Target, a probable molybdenum cofactor guanylyltransferase from Paenibacillus: MEISGILLAGGASRRMGVNKALLEIGGVPLISNISSELSAVAHTVMISCSEKDKDSDTYRFLGLPIITDTYAGLGPLGGLHAGLSHSQTEWNAVVACDLPFVTKELLQHIFNRAGNAESNVQAIVPVAANGKVQPLLAMYHINVLPSLEAALENRHSRVMEWLQGLNVLYIPEDEFPDSFMNQRDVLLNMNTPDDYQTVVQQASAKQDGNSET

Starting design, a 68-residue minibinder: DEQFEFHLGLVVRARRRARRALDRRLAGASEEERRRGRRRLRRFFDRPFAVVHEFFRALSQLERELGQ

Backbone model:
């Protein structure tokens, strides 16, 4: 079964004062790493971003389709809607640009749960040990689109409120294979300059192990 | 969102404790027996996650109806 990948690149830069999607980790822009991992499991990958970023060619270097929101100014739900509206697959992988350690193995695990889910399941969503829900590291069935459009038409932009109206299968983080390097690493959200410093330090430790040539 | 995630966290941590207890009980077991045990654990805990989700969905709906 083929899936589409939707990489959400809209709006993330304002909280850090810089565009965090372009922050480099090991010399590589964050969005490049995420798009590479997502492209390993998805047949097609599209970048959802602001009109400003599209007009400025901010993500052109990725060589992937760029789409923008019909429902501007409504945060990640607007980007998700744009991606789902362009999707030609039943299941869709959605990844935001604040997940520096997301891997194709994690995405494949989530996708495999979608393939075995009961027919009424509309979303497959990880939950961290502290209870944090990851609605922007998830699988969504295309059939969520009517409820998403209804929310956006009413200018409702809160992801968790929309998610609560869906039939959701949660994946607790300790379900992921032990081969993942530290479960904290794969579900870590990068939101602050301190988070970025932590990410760079953790990435350097991994790269040192691989770079001993 | 805070109360919802708090209750999800309780389920995740309960599952983690049950997994650790299962792993201790099956320490001398075959790899097939351990995999079967982990699958049973997963099926058992799908229900508590669904219950928390449905409870907060119902609570949100009630709050909207009373606020109208």
């Amino acid at each position: 079964m083929e899936i589409s990948g939707i990489l959400l690149a809209g709006g993330a830069s304002r909280r850090m004062g810089v565009n965090k999607a372009l922050l480099e980790i090991g010399g590589v822009p964050l969005i490049s790493n995420i798009s590479s991992e997502l492209s390993a499991v998805a047949h097609t990958v599209m970048i959802s971003c602001s009109e400003k970023d599209k007009d400025s060619d901010t993500y052109r270097f990725l060589g992937l389709p760029i789409i923008t929101d019909t429902y501007a100014g409504l945060g990640p739900l607007g980007g998700l809607h744009a991606g789902l509206s362009h999707s030609q697959t039943e299941w869709n992988a959605v990844v935001a640009c604040d997940l520096p350690f997301v891997t194709k193995e994690l995405l494949q695990h989530i996708f495999n749960r979608a393939g075995n889910a009961e027919s009424n399941v509309q979303a497959i969503v990880p939950v961290a040990a502290n209870g944090k829900v990851q609605p922007l590291l998830a699988m969504y069935h295309i059939n969520v689109l009517p409820s998403l459009e209804a929310a956006l038409e009413n200018r409702h932009s809160r992801v968790m409120e929309w998610l609560q109206g869906l039939n959701v299968l949660y994946i607790p983080e300790d379900e992921f294979p032990d081969s993942f390097m530290n479960q904290r690493d794969v579900l870590l959200n990068m939101n602050t300059p301190d988070d970025y410093q932590t990410v760079v330090q953790q990435a350097s430790a991994k790269q040192d192990g691989n770079s001993e040539t | 969102d805070e109360q919802f995630e708090f209750h999800l966290g309780l389920v995740v941590r309960a599952r983690r404790r049950a997994r650790r207890a299962l792993d201790r009980r099956l320490a001398g077991a075959s790899e097939e027996e351990r995999r079967r045990g982990r699958r049973r654990l997963r099926r058992f805990f799908d229900r508590p996650f669904a219950v928390v989700h449905e409870f907060f969905r119902a609570l949100s709906q009630l709050e909207r109806e009373l606020g109208q």

The site centred on target strand residues Val127, Val168, Tyr170 and Pro172, bordered by the Ala128–Lys132 loop, Met160, Gln164 and the acidic Glu173–Glu175 stretch. Residues numbered above 100 belong to the target, the rest to the binder. The binder's first helix laid Phe4, Leu8 and Val12 against nonpolar side chains, while its second presented Phe49, His53 and Arg57. All structures were predicted, and each mutation's effect was inferred from the computed interface rather than measured.

The first mutant, Asp1Leu/Arg57Asn, left the modelled interface about as good as before. Leu1 touched Met160, as aspartate had. Asn57 rested against Gln164, giving up arginine's hydrogen bonds to Asn167 and the backbone of Gln164 and Leu166, so those bonds appeared dispensable here. The starting design remained the current lead.

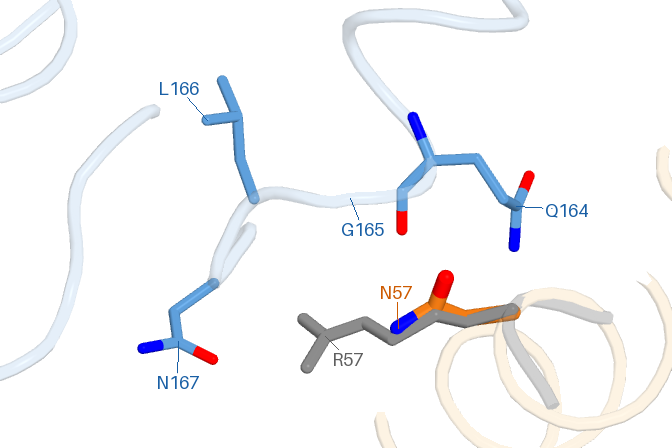
Arg57Asn, with the old side chain in gray, the new in orange, and target Gln164, Gly165, Leu166 and Asn167 in blue. Each close-up shows one of several predicted models, with close polar atoms joined by dashes; the text goes by what most predictions agree on, which may be fewer bonds.

Gly9Asp/Arg57Thr was expected to hurt. Thr57 kept a hydrogen bond to the Gln164 backbone, and Asp9 met Asn130 in a loop that glycine had only grazed. However, Val12 lost Val127 and Pro172, and Arg13 lost its bond to the Ala129 backbone, suggesting that the first helix had been unseated.

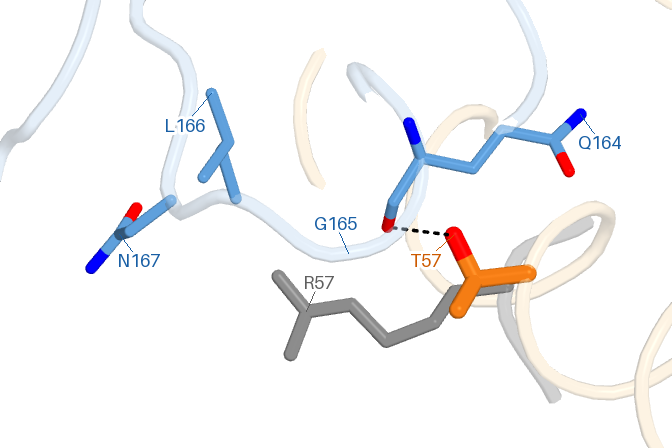
Arg57Thr beside target Gln164, Leu166 and Asn167.

With Arg19Ala/His53Arg, the modelled interface deteriorated sharply. His53 had nestled among Gln164, Val168 and Tyr170, hydrogen-bonding to Tyr170 and the backbone of Gln164 and Leu166; the longer arginine bonded only to the Val168 backbone. Ala19 forfeited a salt bridge to Asp178 and a bond to the Asp174 backbone. Either mutation could have been responsible.

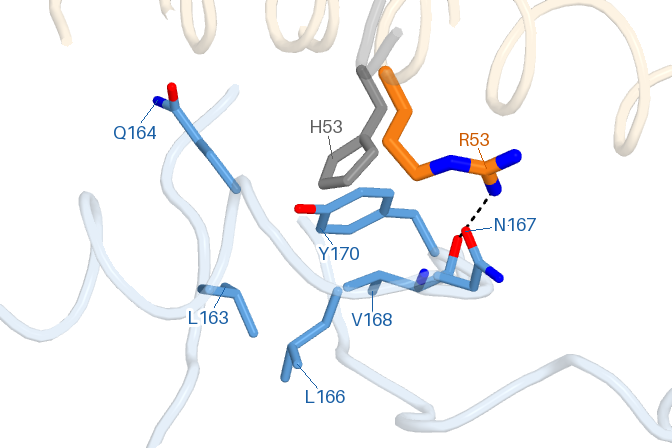
His53Arg among target Gln164, Leu166, Val168 and Tyr170.

Gly9Tyr/His53Leu was expected to hurt badly. The binder could not be placed reliably, leaving no contacts to interpret. On chemical grounds, leucine could not reproduce histidine's hydrogen bonds, and tyrosine may have crowded the target loop.

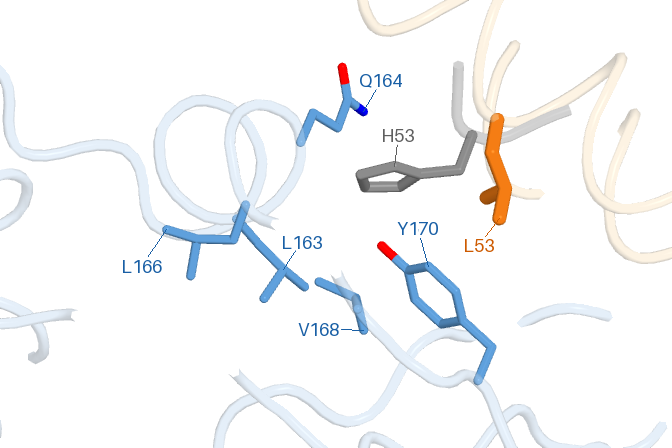
His53Leu with target Gln164, Val168 and Tyr170.

The modelled interface deteriorated with Arg16His/Arg19Tyr. His16 gained a hydrogen bond to Asp174, which arginine had only brushed, but Tyr19 found no lasting partner in place of Asp174 and Asp178. Removing two positive charges beside an acidic patch was a plausible cause.

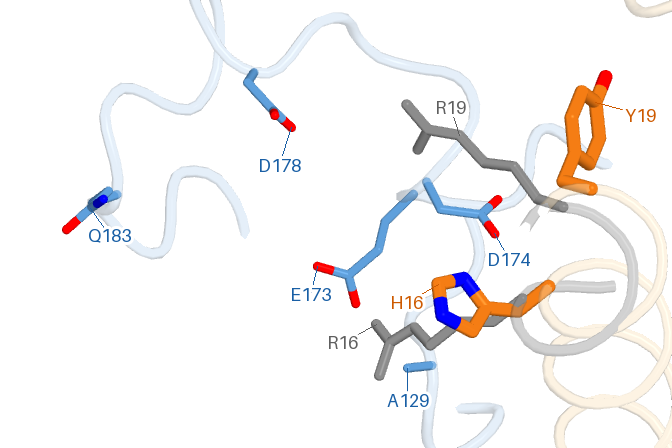
Arg16His/Arg19Tyr near target Glu173, Asp174 and Asp178.

Leu8Ile/Gly9Ala was expected to make little difference. Ile8 kept Val127 and exchanged Tyr170 for Gly131, while Ala9 reached Asn130. Nearby, Phe4 gained Val133, and the losses included Val12's contact with Val127. These conservative mutations seemed merely to redistribute packing, and neither was retained.

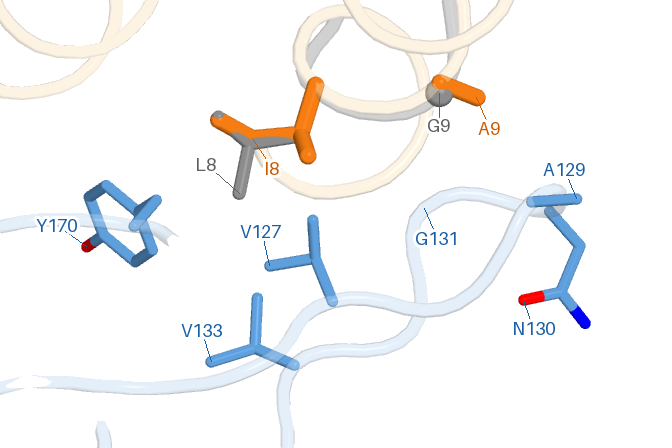
Leu8Ile/Gly9Ala beside target Val127, Asn130, Gly131 and Tyr170.

With Glu5Arg/Arg16Lys, the modelled interface improved, and this mutant became the current lead. Glu5 had hydrogen-bonded to the Val133 backbone; Arg5 bonded to that of Asn130 instead and lay along Asn130, Gly131 and Lys132. Lys16 settled against Asp174. Elsewhere, Arg15 added packing against Asp174 and Phe49 against Val127, although Arg19 lost its salt bridge. The gain could not be assigned to either mutation alone.

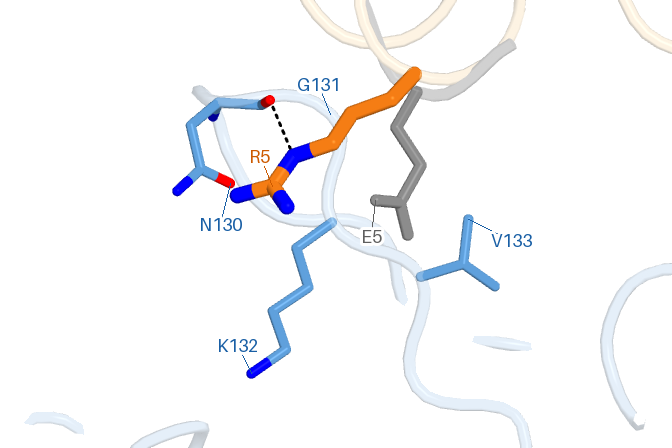
Glu5Arg alongside target Asn130, Gly131, Lys132 and Val133.

Asp46Trp/Arg57Asn was expected to hurt severely. Trp46 touched Glu118 and Leu169 but sacrificed aspartate's salt bridge to Arg113, and Asn57 again shed arginine's hydrogen bonds. Because Arg57Asn had been tolerated earlier, suspicion fell on position 46, though the sequence background differed.

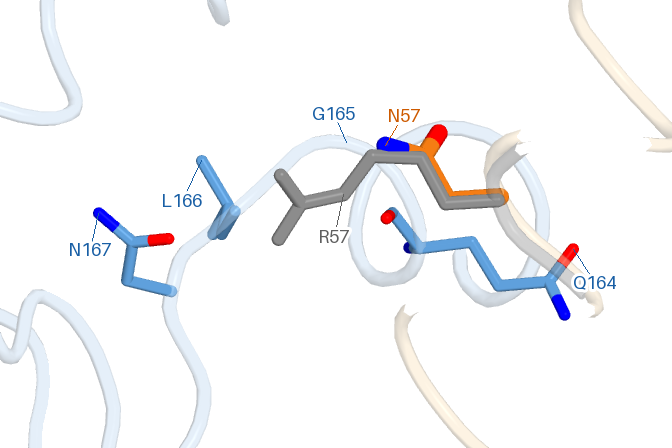
Arg57Asn next to target Gln164, Leu166 and Asn167.

Phe4Glu/Leu8Lys caused a steep deterioration in the modelled interface, and no dependable binding geometry emerged. Phe4 had covered Met160, and Leu8 had covered Val127 and Tyr170. Charged replacements would be costly to strip of water against such a nonpolar surface, which probably explained the result.

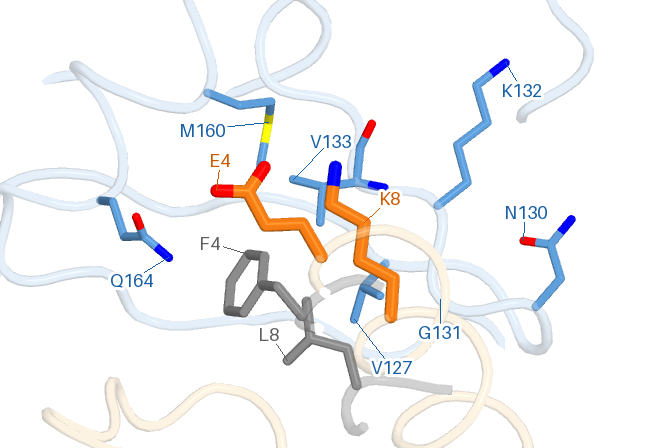
Phe4Glu/Leu8Lys superimposed on the current lead's pose, near target Val127, Val133 and Met160.

Arg15His/Phe49Leu was expected to help, and both mutations were carried forward. His15 lay against Pro172, Asp174 and Glu175 without arginine's salt bridges to the two acids. Leu49 preserved the contacts with Tyr170 and Pro172 but released Val127. The smaller side chains may have fitted more comfortably, although the contacts did not explain the gain.

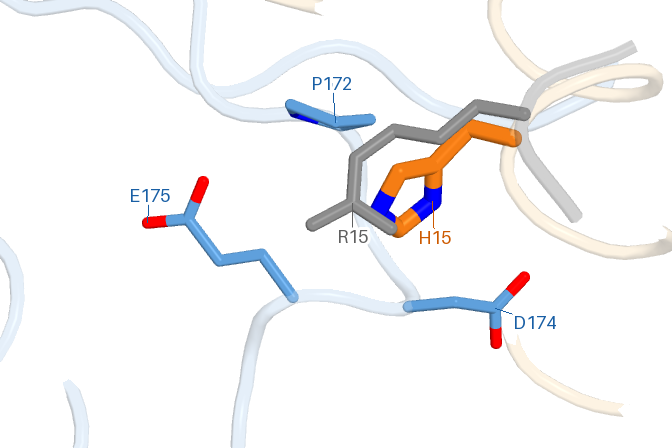
Arg15His against target Pro172, Asp174 and Glu175.

The modelled interface held steady with Arg42Met/Glu65Ala, so the current lead stood. Met42 touched Arg113 and Glu175 as arginine had, and relieving the like-charge pairing with Arg113 brought no evident benefit. Position 65 had no stable target contact in either form.

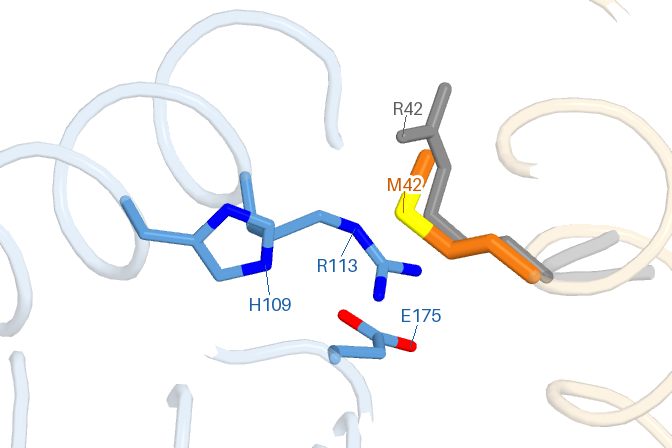
Arg42Met near target His109, Arg113 and Glu175.

Val11Ala/Gln61Glu was expected to hurt. Neither position engaged the target consistently before or after, and His15 even gained a hydrogen bond to Asp174. The contacts offered no explanation; altered packing within the binder or its added negative charge may have mattered.

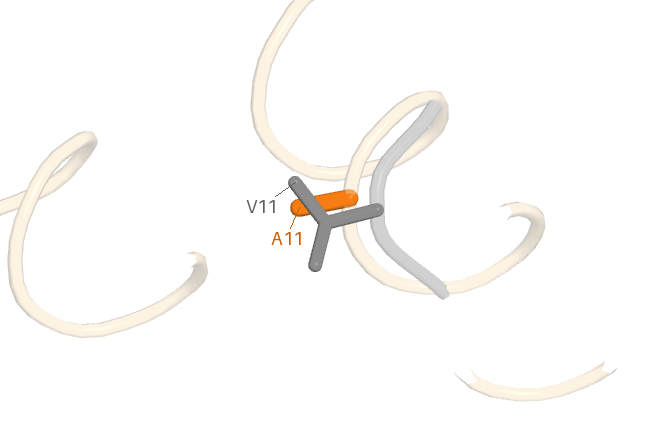
Val11Ala, with no target residue near enough to be drawn.

With Arg42Asp/His53Val, the modelled interface deteriorated greatly. Of histidine's network, Val53 retained only packing against Tyr170, and neighbouring Phe56 and Arg57 lost contacts around Gln164. Asp42 also placed a negative charge beside Glu175. Every mutant lacking His53 had thus fared very poorly, though each carried a second mutation.

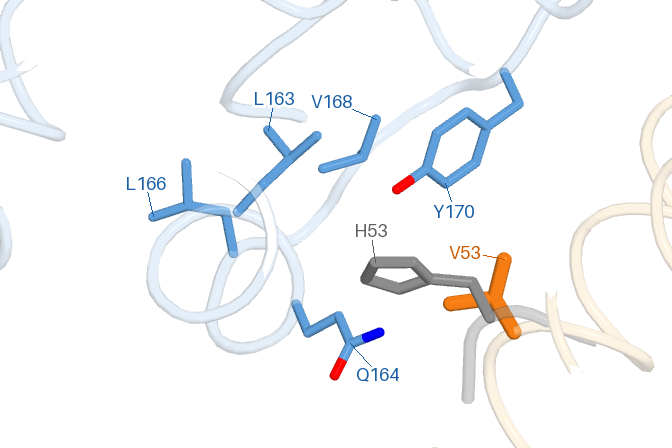
His53Val among target Gln164, Leu166, Val168 and Tyr170.

Arg5Glu/Lys16Arg, which reversed an earlier pair, was expected to be roughly neutral. Glu5 touched only Gly131 in the loop, while Arg16 formed salt bridges to Glu173 and Asp174, perhaps in compensation. The current lead was kept, but the advantage of Arg5 with Lys16 appeared to depend on context.

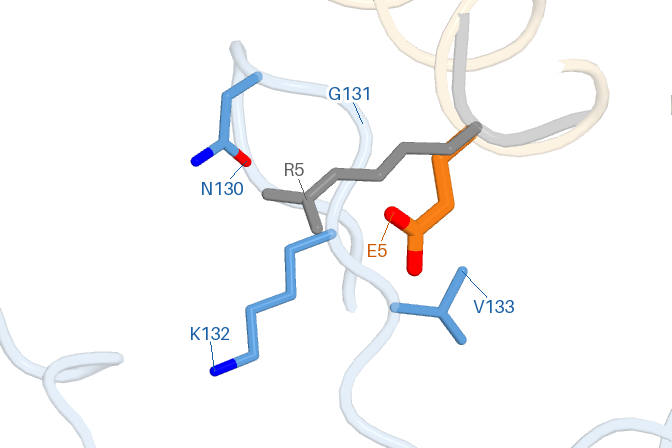
Arg5Glu alongside target Asn130, Gly131, Lys132 and Val133.

The modelled interface deteriorated with His15Arg/Glu65Ala. Arg15 kept histidine's packing partners and added a salt bridge to Asp174, so the contacts did not account for the decline. Ala65 had no steady partner and had appeared in a neutral mutant, which pointed tentatively to a preference for histidine at position 15.

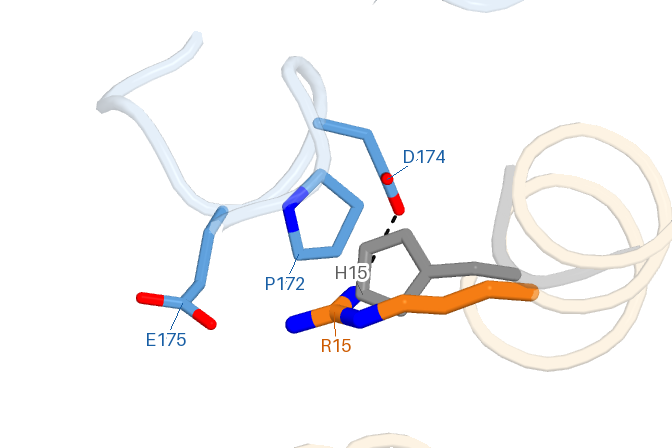
His15Arg against target Pro172, Asp174 and Glu175.

The best design overall carried Glu5Arg/Arg15His/Arg16Lys/Phe49Leu, and its modelled interface was confidently predicted and greatly improved over the start. Its sequence was: DEQFRFHLGLVVRAHKRARRALDRRLAGASEEERRRGRRRLRRFFDRPLAVVHEFFRALSQLERELGQ

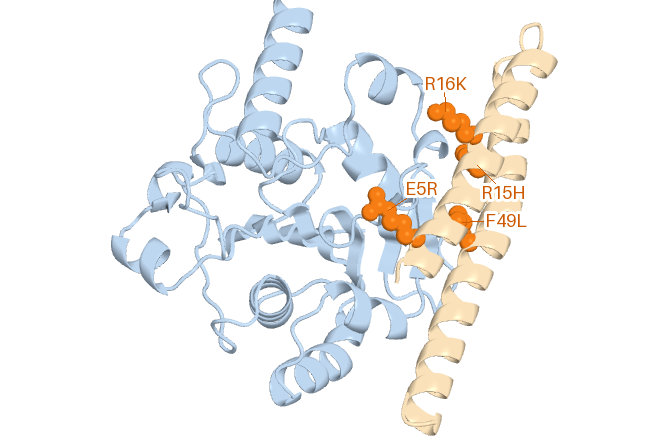
The final complex, with the target in pale blue, the binder in pale orange and the side chains changed from the start as orange spheres.

For this target, the predictions favored a nonpolar core: Phe4 on Met160, with Leu8, Val12 and Leu49 across Val127, Tyr170 and Pro172. Beside it, they favored His53, whose ring could both pack and hydrogen-bond between Gln164 and Tyr170, and an acidic residue at 46 facing Arg113. The target's acidic edge was best matched by His15, a basic residue at 16 and Arg19, although extra salt bridges did not guarantee improvement. Positions 5, 42 and 57 accepted some substitutions. Subject to the caveat that mutations came in pairs, the predictions argued against charges at 4 and 8, a bulky or acidic residue at 9, an acid at 42, and the removal of Arg19, Asp46 or His53.